# An antibody Fv against a PilZ domain protein

The starting design was an antibody Fv set against a PilZ domain-containing protein from Sphingomonadaceae. Its heavy chain lay across the target's strands and reached a helix, while its light chain covered the neighboring loops. All structures and outcomes here came from computer prediction, not from experiments.

Target: MATASYGLTEQVAAAERRRAERREVALDTLMADREGRTFAVRILNLSGAGFMAQSEWPLCERAPVRVDIPTIGWLRAEIVWVLGDRVGGNFREPIDAEAFATFVKVFGEHPRG

Starting design: VH: QVQLVQSGAEVKKPGASVKVSCKASGYNIIRYAFHWVRQAPGQRPEWMGWIYTYRGTTKYSQKFQDRVNLTRDTSASTVFMELINLRFEDTAIYYCIRLFTYDPWGQGTLVTVSS VL: EIVLTQSPLSLPVTLGQPASISCRSSQDLTASNGVTYLNWFQQRPGQSPRRLIYKASNRDSGVPDRFSGSGSGTDFTLRISRVEAEDIGVYYCMQNMQEPITFGQGTRLEIK

Folding the sequences together gives this model.
């Protein structure tokens, strides 16, 4: 990989284009690091392939994590980018399409105003 | 708007327990996690713990871990804080607070411990 | 446990004049992600606390621009550029860098 982390904003934009099915959410949940420490995160958007979240626990690019996605369960993921307290991650295996649809019915809301 | 409405003031004797409720109006609480904080008269606010409502997972401050129990009833959109073996120094206003934003706070529940 | 020490504890001010409140932390509040986990709250008489500032310097939604936060590391300041009557109350700094989250002692702002 020749690309350095400078250009993170461009990388984030490209990743979001590749994940056109992303759903905006505002969902507090748990994440666990490699050592099993659990901490709260706020998922800001989610697709079958990945997520963007706000975390008060510092995370590094390439860090393996588990994320609890309500109605689906604990999913393994890897942190792809970090910008302050915002992180983007990819799930190790895509969420099953029916499971994701169920999640969206319960949690996939847009702001009303 | 999101509002957190707490149960009313309580008067308790030392050694008793209290259970304070915090009902979220206007949304499904499984979407959020909540802190509980108390503020004794003339004192700084003091963190007691938080609860992740979907699974009921809790984390408690070391000071309170032997006496506090945080629970929820997702069907009633309500979280609860129970404090046992009450002492005079437990007299305080108890607040529920949404995680991450630390806003809004519930209106507070005064618990008075007196003999 | 991170201790936050505020000064002054009582701050009488004249309407229209500036006010400054200091908060000192026993530990650096900037995490490895570059974020400073210091917040300021306002508690008006008889009300629940309201967040004014997060991440040391960001005003929360609906907070007047006369409120500003500054500082880094262990030393932080809340400034009110022109005090208004509605600003009466107690102001707290709070850290959420590590659990337990902790508050300063509070600064009571009063109009003289």
């Amino acid at each position: 990989m020749a690309t350095a982390s400078y250009g993170l904003t461009e990388q984030v934009a490209a990743a979001e284009r590749r994940r056109a099915e992303r759903r905006e959410v505002a969902l507090d949940t748990l994440m666990a690091d490699r050592e099993g420490r659990t901490f709260a995160v706020r998922i800001l958007n989610l697709s079958g392939a990945g997520f963007m979240a706000q975390s008060e626990w510092p995370l590094c690019e390439r860090a393996p994590v588990r994320v609890d996605i309500p109605t689906i369960g604990w999913l393994r993921a890897e942190i792809v980018w970090v910008l302050g307290d915002r992180v983007g991650g990819n799930f190790r295996e895509p969420i099953d399409a029916e499971a994701f649809a169920t999640f969206v019915k319960v949690f996939g809301e847009h702001p009303r105003g | 708007q999101v509002q957190l409405v707490q149960s009313g003031a309580e008067v308790k004797k030392p050694g008793a327990s209290v259970k304070v409720s915090c009902k979220a109006s206007g949304y499904n609480i499984i979407r959020y996690a909540f802190h509980w904080v108390r503020q004794a008269p003339g004192q700084r606010p003091e963190w007691m713990g938080w609860i992740y409502t979907y699974r009921g997972t809790t984390k408690y401050s070391q000071k309170f871990q032997d006496r506090v129990n945080l629970t929820r009833d997702t069907s009633a959109s309500t979280v609860f804080m129970e404090l046992i073996n009450l002492r005079f120094e437990d007299t305080a206003i108890y607040y529920c607070i949404r995680l991450f934003t630390y806003d809004p706070w519930g209106q507070g529940t005064l618990v008075t411990v007196s003999s | 446990e991170i201790v936050l020490t505020q000064s002054p504890l009582s701050l009488p001010v004249t309407l229209g004049q500036p006010a400054s409140i200091s908060c000192r932390s026993s530990q650096d509040l900037t995490a490895s992600n570059g974020v400073t986990y210091l917040n300021w709250f306002q508690q008006r008489p008889g009300q629940s606390p309201r967040r004014l500032i997060y991440k040391a310097s960001n005003r929360d939604s609906g907070v007047p621009d006369r409120f500003s936060g500054s500082g880094s590391g262990t030393d932080f300041t809340l400034r009110i550029s022109r005090v208004e009557a509605e600003d009466i109350g107690v102001y707290y700094c709070m850290q959420n860098m590590q659990e337990p989250i902790t508050f300063g002692q509070g600064t009571r702002l009063e109009i003289k």

Residues are numbered sequentially along each chain, not by an antibody scheme. Each variant was built on the current lead and compared with it.

## The heavy and light edges

The first mutation was heavy Y54->L, in CDR-H2, where tyrosine packed against target P70 and hydrogen-bonded to the backbone of target T71. It was expected to hurt. Leucine kept the proline contact but had no hydroxyl for the bond, a likely cost in this setting.

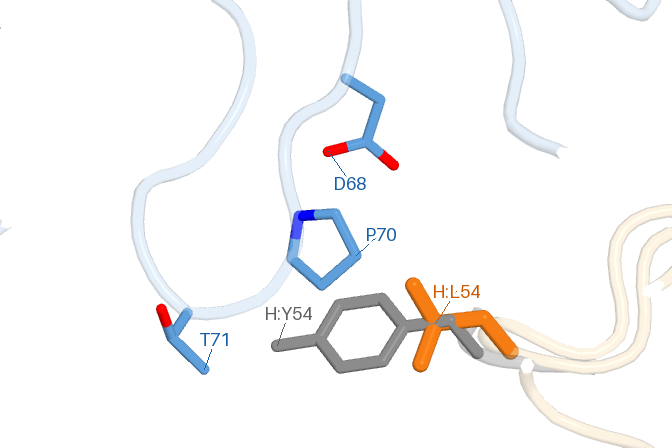
Heavy Y54->L near target D68, P70 and T71, with the old side chain gray, the new one orange and the target blue. Throughout, dashed lines are the polar contacts of just the one model drawn; the text counts only contacts that most of the models share.

Light V35->Y replaced a CDR-L1 valine resting on target G84 and D85. This variant was predicted to bind more tightly and became the current lead. Tyrosine spread over target V82, L83 and G84 and hydrogen-bonded to the G84 backbone. Glycine leaves its backbone exposed, which probably suited a flat ring with a polar tip.

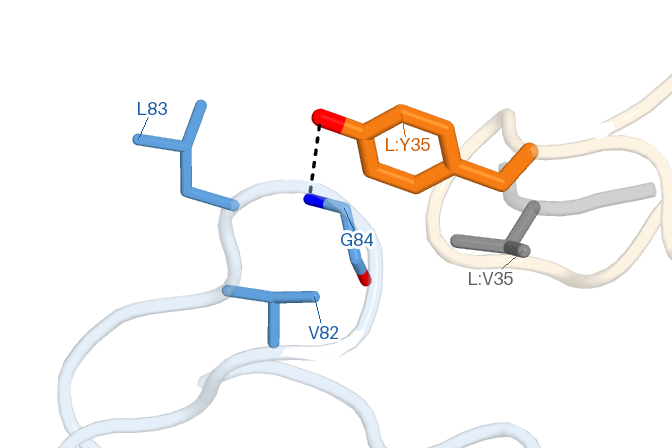
Light V35->Y with target V82, L83 and G84, the old binder overlaid on the new pose.

## The central strands

Heavy A33->S altered a CDR-H1 alanine that touched target D28 and bonded to it through the backbone. Computed binding went down sharply. Serine kept both contacts but added no bond, while heavy R98 lost its salt bridge to target D28 and heavy L99 drew away. The hydroxyl may have disturbed its neighbors without finding a partner.

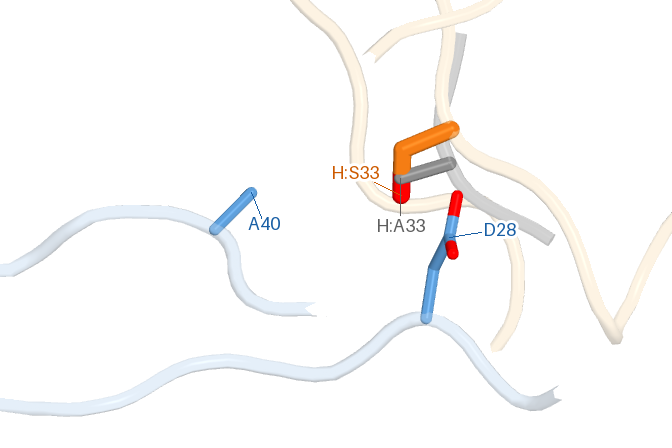
Heavy A33->S beside target D28 and A40.

The same mutation returned in heavy A33->S/heavy L99->Y/light K55->R. The CDR-H3 leucine had packed against target D28, A40 and V41, and the CDR-L2 lysine had grazed target G84 and D85. The trio outperformed in silico and was carried forward.

This time heavy S33 made a side-chain hydrogen bond to target D28. Heavy Y99 bonded to target W57 and the A40 backbone, and light R55 settled on target G84. Serine's value apparently depended on its surroundings, though no single mutation could take the credit.

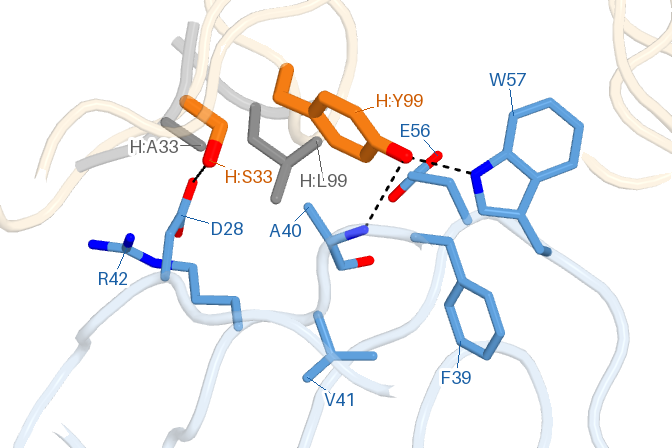
Heavy L99->Y/A33->S among target D28, A40, R42, E56 and W57.

## CDR-H3 and the surrounding loops

Next came heavy Y54->L/heavy T101->S/light M97->Y. Heavy Y54 now also touched target F107; the threonine barely reached target Q54 and E56, and the methionine brushed target W57 and P58. Computed binding held about level, so the lead stood. The bond to target T71 vanished, perhaps offset by a backbone bond from heavy S101 to target E56 and by light Y97 meeting target P58.

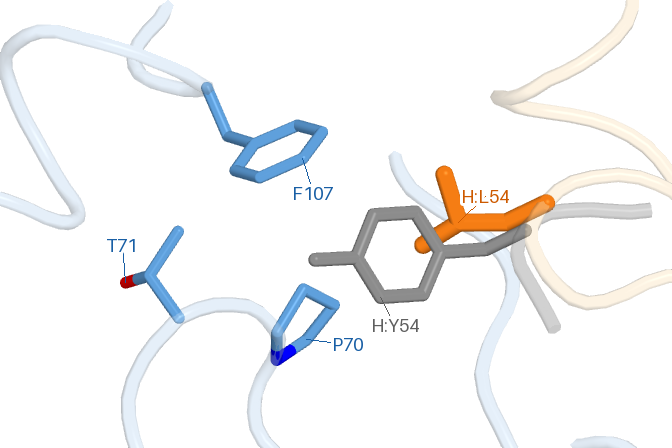
Heavy Y54->L with target P70, T71 and F107.

In heavy F100->H/light S32->M/light Y37->I, the phenylalanine had nestled among target D28, A40 to R42 and Q54 to E56. The serine had skimmed target C60, and the tyrosine had covered target W57 and P58. The set was expected to reduce affinity greatly. Methionine reached target C60, but histidine held only part of the central site and isoleucine made little contact. Both sites plausibly needed a broad aromatic face.

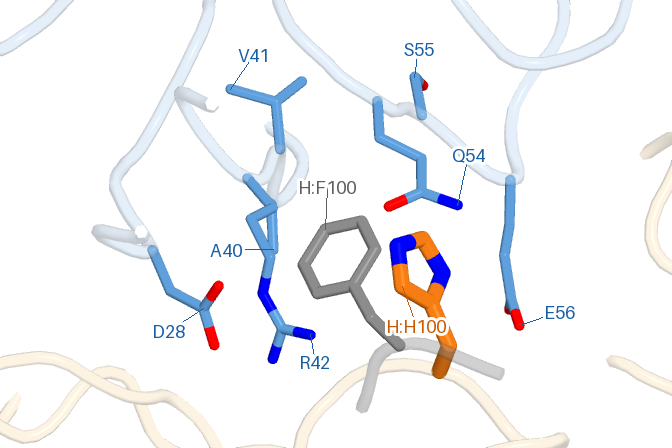
Heavy F100->H amid target D28, A40, V41, R42, Q54, S55 and E56.

Heavy Y54->V/light Y37->E/light R55->K changed the residues lying on target P70 and F107, W57 and P58, and G84, respectively. Much weaker binding was predicted. Valine lost target F107, and lysine shifted to target D85. Glutamate gave up the ring packing and put a negative charge near target E56, probably a poor match.

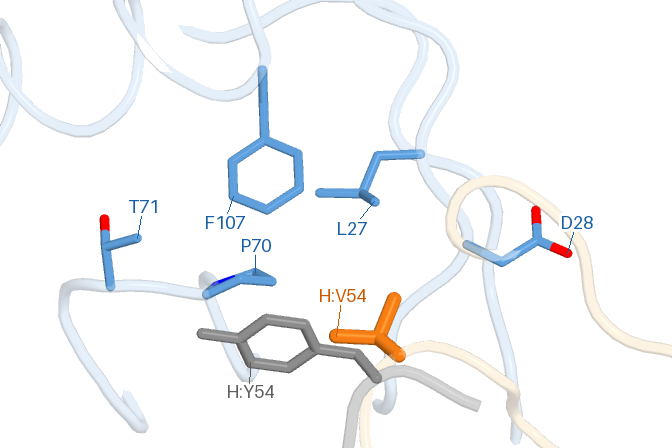
Heavy Y54->V near target P70, T71 and F107.

Three tyrosines changed in heavy Y32->F/heavy Y99->K/light Y37->K. They had contacted target R42; A40, E56 and W57; and W57 and P58, in that order. The variant underperformed badly in silico. Phenylalanine left target R42, heavy K99 kept only target A40, and light K37 bonded to the target's E56 backbone. Positive charge seemed no substitute for rings, even beside an acidic residue.

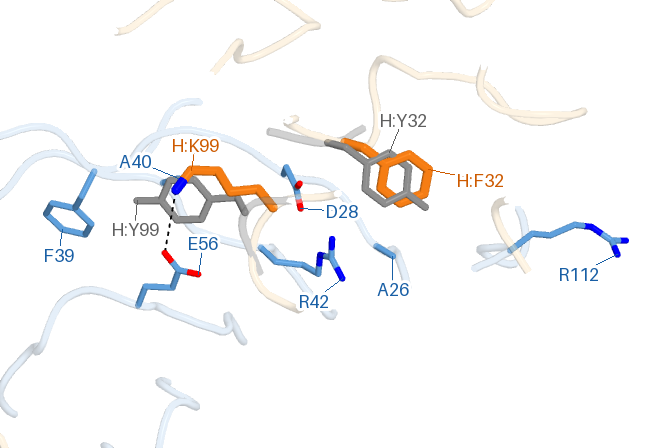
Heavy Y99->K/Y32->F around target D28, A40, R42 and E56.

## Along the target's strands and out to G84

Heavy R31->Q/Y52->E/Y99->G replaced an arginine bonded to the backbone of target V25, F107 and G108, a tyrosine lying along target D28 to L30, and the tyrosine linking target A40 and W57. Computed binding fell. Glutamine touched only target L27 and D28, glutamate only L30, and glycine almost nothing. The lost hydrogen bonds and packing were the likely cause.

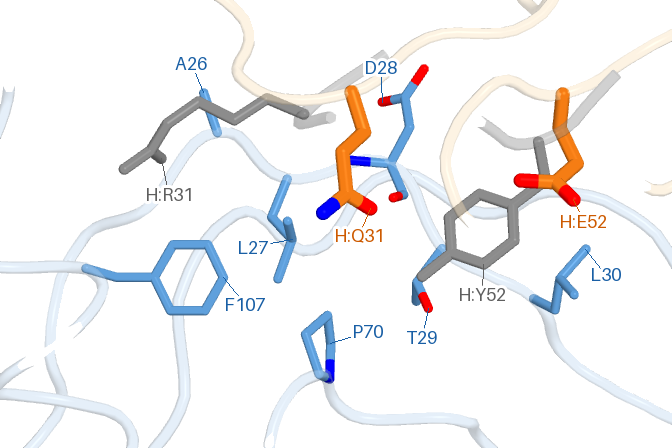
Heavy R31->Q/Y52->E along target A26 to L30, with P70 and F107.

Before heavy R55->S/light Y35->V/light I101->L, the arginine formed a salt bridge with target D68, the tyrosine covered target V82 to G84, and the isoleucine touched target W57. These changes were expected to hurt considerably. Serine and leucine found no stable contact, and valine barely met target G84, consistent with the earlier preference for tyrosine there.

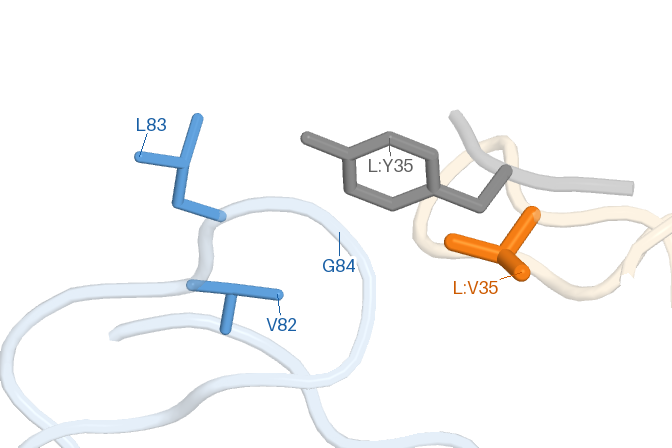
Light Y35->V facing target V82, L83 and G84.

Heavy Y52->E/light Y37->F/light R55->K revisited the residues on target D28 to L30, W57 and P58, and G84. Predicted affinity dropped steeply. Phenylalanine preserved the ring contacts, but lysine made only glancing ones and glutamate again kept just target L30. An acid near target D28 was a plausible culprit, though it was never tried alone.

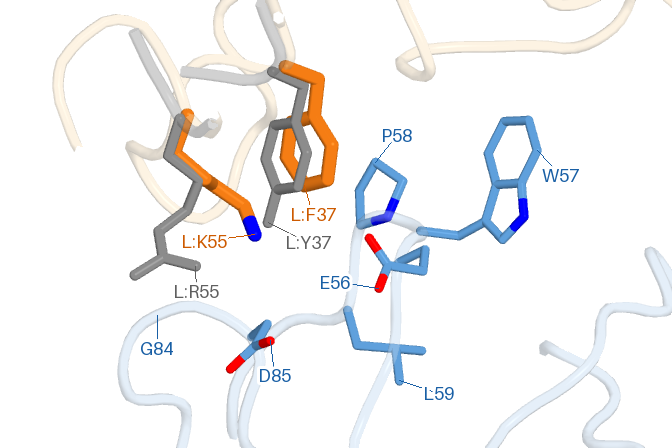
Light Y37->F/R55->K near target E56, W57, P58, G84 and D85.

Light N33->F/Y35->R/R55->H replaced an asparagine bonded to the target's L59 backbone and the two residues on target G84. This variant was predicted to bind far more weakly. Phenylalanine met target P58 and C60, histidine met D85, and arginine bonded to the backbone of target S55, E56 and G84. Those gains apparently could not replace the packing on target V82 and L83 or the bonds lost, including heavy S33's to target D28.

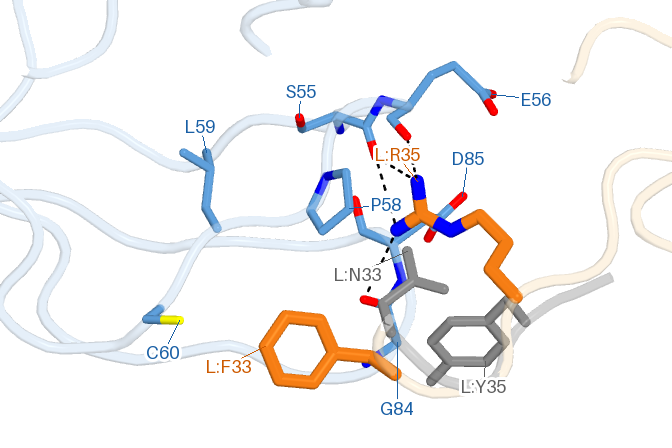
Light Y35->R/N33->F with target S55, E56, P58, C60, G84 and D85, the old binder overlaid on the new pose.

## CDR-H2 and the two CDR3 loops

Heavy W50->I/R55->S/Y99->V shortened the side chains contacting target L30 and F39, D68, and A40 and W57. It was expected to reduce affinity. Isoleucine hardly touched the target, serine lost the salt bridge, and valine offered only a backbone bond to target R42. The replacements probably lacked the reach.

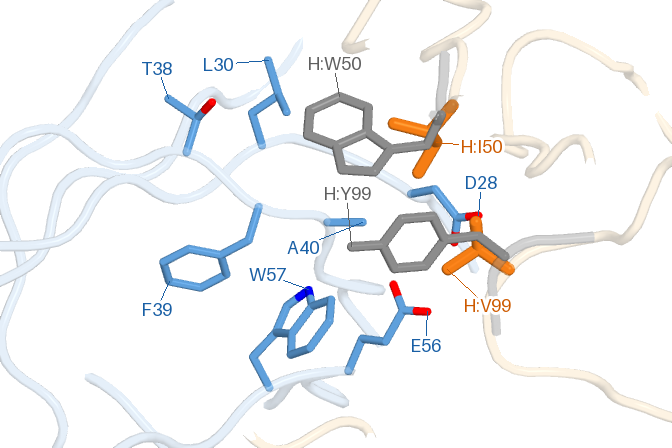
Heavy Y99->V/W50->I near target L30, F39, A40, E56 and W57.

Light M97->Y was then tried alone, at the CDR-L3 position skirting target W57 and P58. Computed binding was essentially unchanged, and the mutation was not kept. The ring packed against target P58, but that peripheral contact seemed to add little.

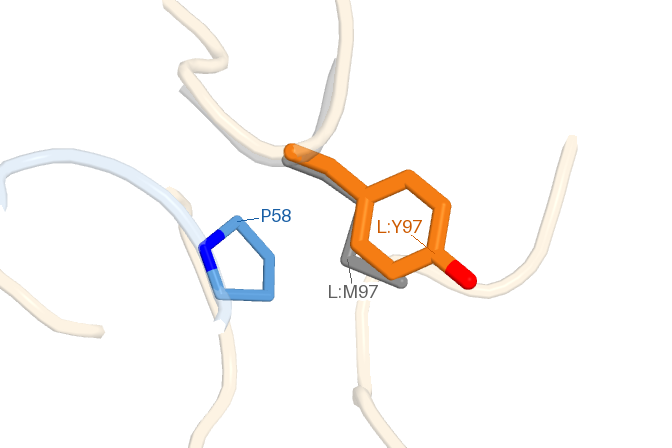
Light M97->Y beside target P58.

In heavy Y52->L/heavy Y54->F/light N96->H, the tyrosines had hydrogen-bonded to target T29 and T71, and the asparagine had bonded to target E56 and touched W57. The combination underperformed in silico. Both heavy replacements kept their packing without the hydroxyl bonds, while histidine kept its bond but left target W57. Heavy R31 also lost bonds, so the cause was unclear.

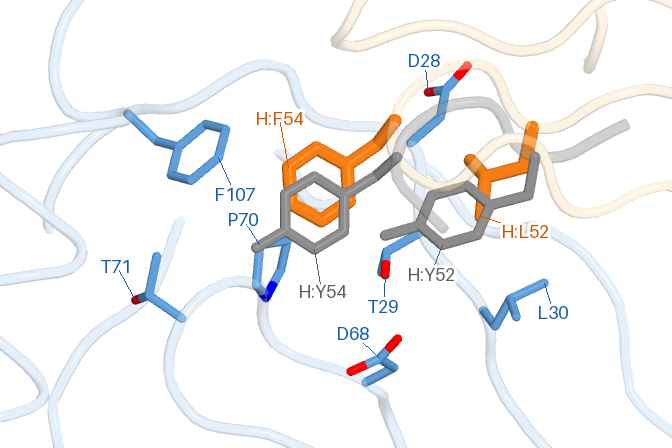
Heavy Y52->L/Y54->F near target T29, L30, P70, T71 and F107.

Heavy Y52->I/Y54->L/T101->D changed the same two tyrosines, plus the threonine at the fringe of target Q54 and E56. It was expected to enhance affinity and became the current lead. Isoleucine packed against target T29, L30 and A40, and leucine against T29, P70 and F107. Aspartate bonded to target Q54, despite the nearby acids E56 and D85. Since leucine alone had been unfavorable, the two aliphatic side chains may have fitted as a pair.

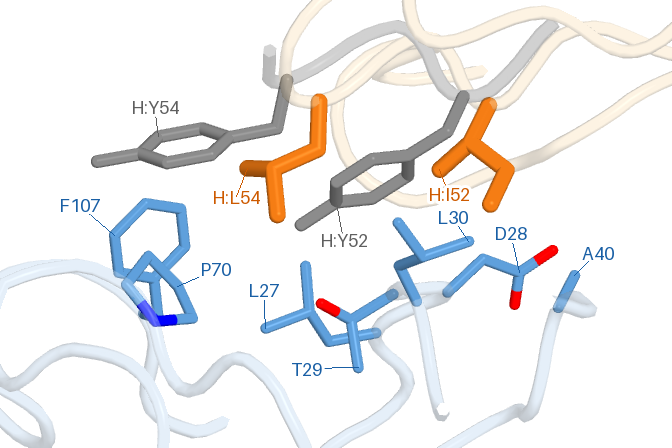
Heavy Y52->I/Y54->L against target T29, L30, A40, P70 and F107.

Heavy D101->G removed that aspartate and its bond to target Q54. Predicted binding stayed about the same, leaving the lead in place. Glycine made a backbone bond to target E56, and relief from charge repulsion may have balanced the loss. The aspartate therefore looked dispensable.

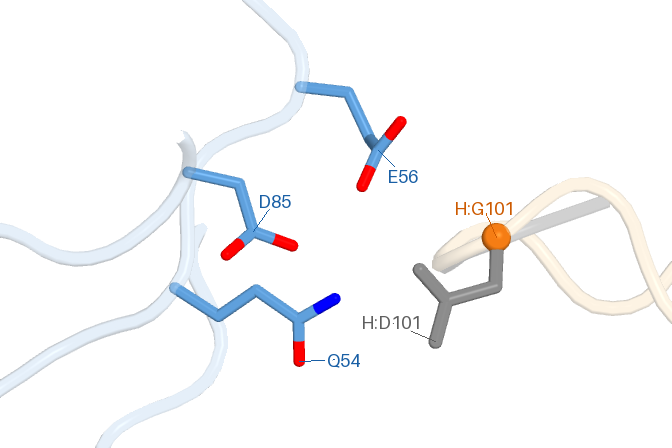
Heavy D101->G with target Q54, E56 and D85.

## What this target wants

The best design carried heavy A33->S/Y52->I/Y54->L/L99->Y/T101->D and light V35->Y/K55->R. It was predicted to bind far more tightly than the start, with a confidently modelled interface.

Final design: VH: QVQLVQSGAEVKKPGASVKVSCKASGYNIIRYSFHWVRQAPGQRPEWMGWIITLRGTTKYSQKFQDRVNLTRDTSASTVFMELINLRFEDTAIYYCIRYFDYDPWGQGTLVTVSS VL: EIVLTQSPLSLPVTLGQPASISCRSSQDLTASNGYTYLNWFQQRPGQSPRRLIYRASNRDSGVPDRFSGSGSGTDFTLRISRVEAEDIGVYYCMQNMQEPITFGQGTRLEIK

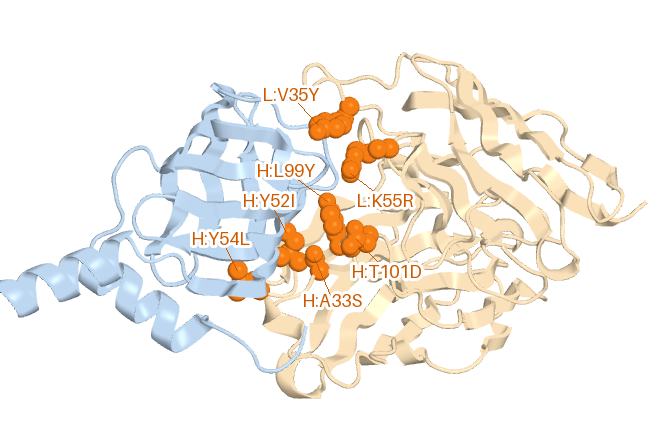
The final complex, target pale blue and binder pale orange, with changed side chains as orange spheres.

The predictions favored aromatic side chains at the center and along the target's loops: heavy F100 between target R42 and E56, heavy Y99 linking target A40 to W57, light Y37 on target W57 and P58, and light Y35 over target V82 to G84. The clearest single gain came from light Y35; most other preferences were inferred from combined mutations.

Along the strand from target D28 to L30, they favored hydrophobic packing from heavy W50, I52 and L54, flanked by heavy R31 reaching the target's backbone and heavy R55 pairing with target D68. Heavy S33 and L54 appeared in improved designs only alongside other mutations, while heavy 101 and light 97 were tolerant.

The predictions argued against shrinking the central aromatics, replacing light Y35 or Y37 with charged residues, or placing an acid at heavy 52, next to target D28.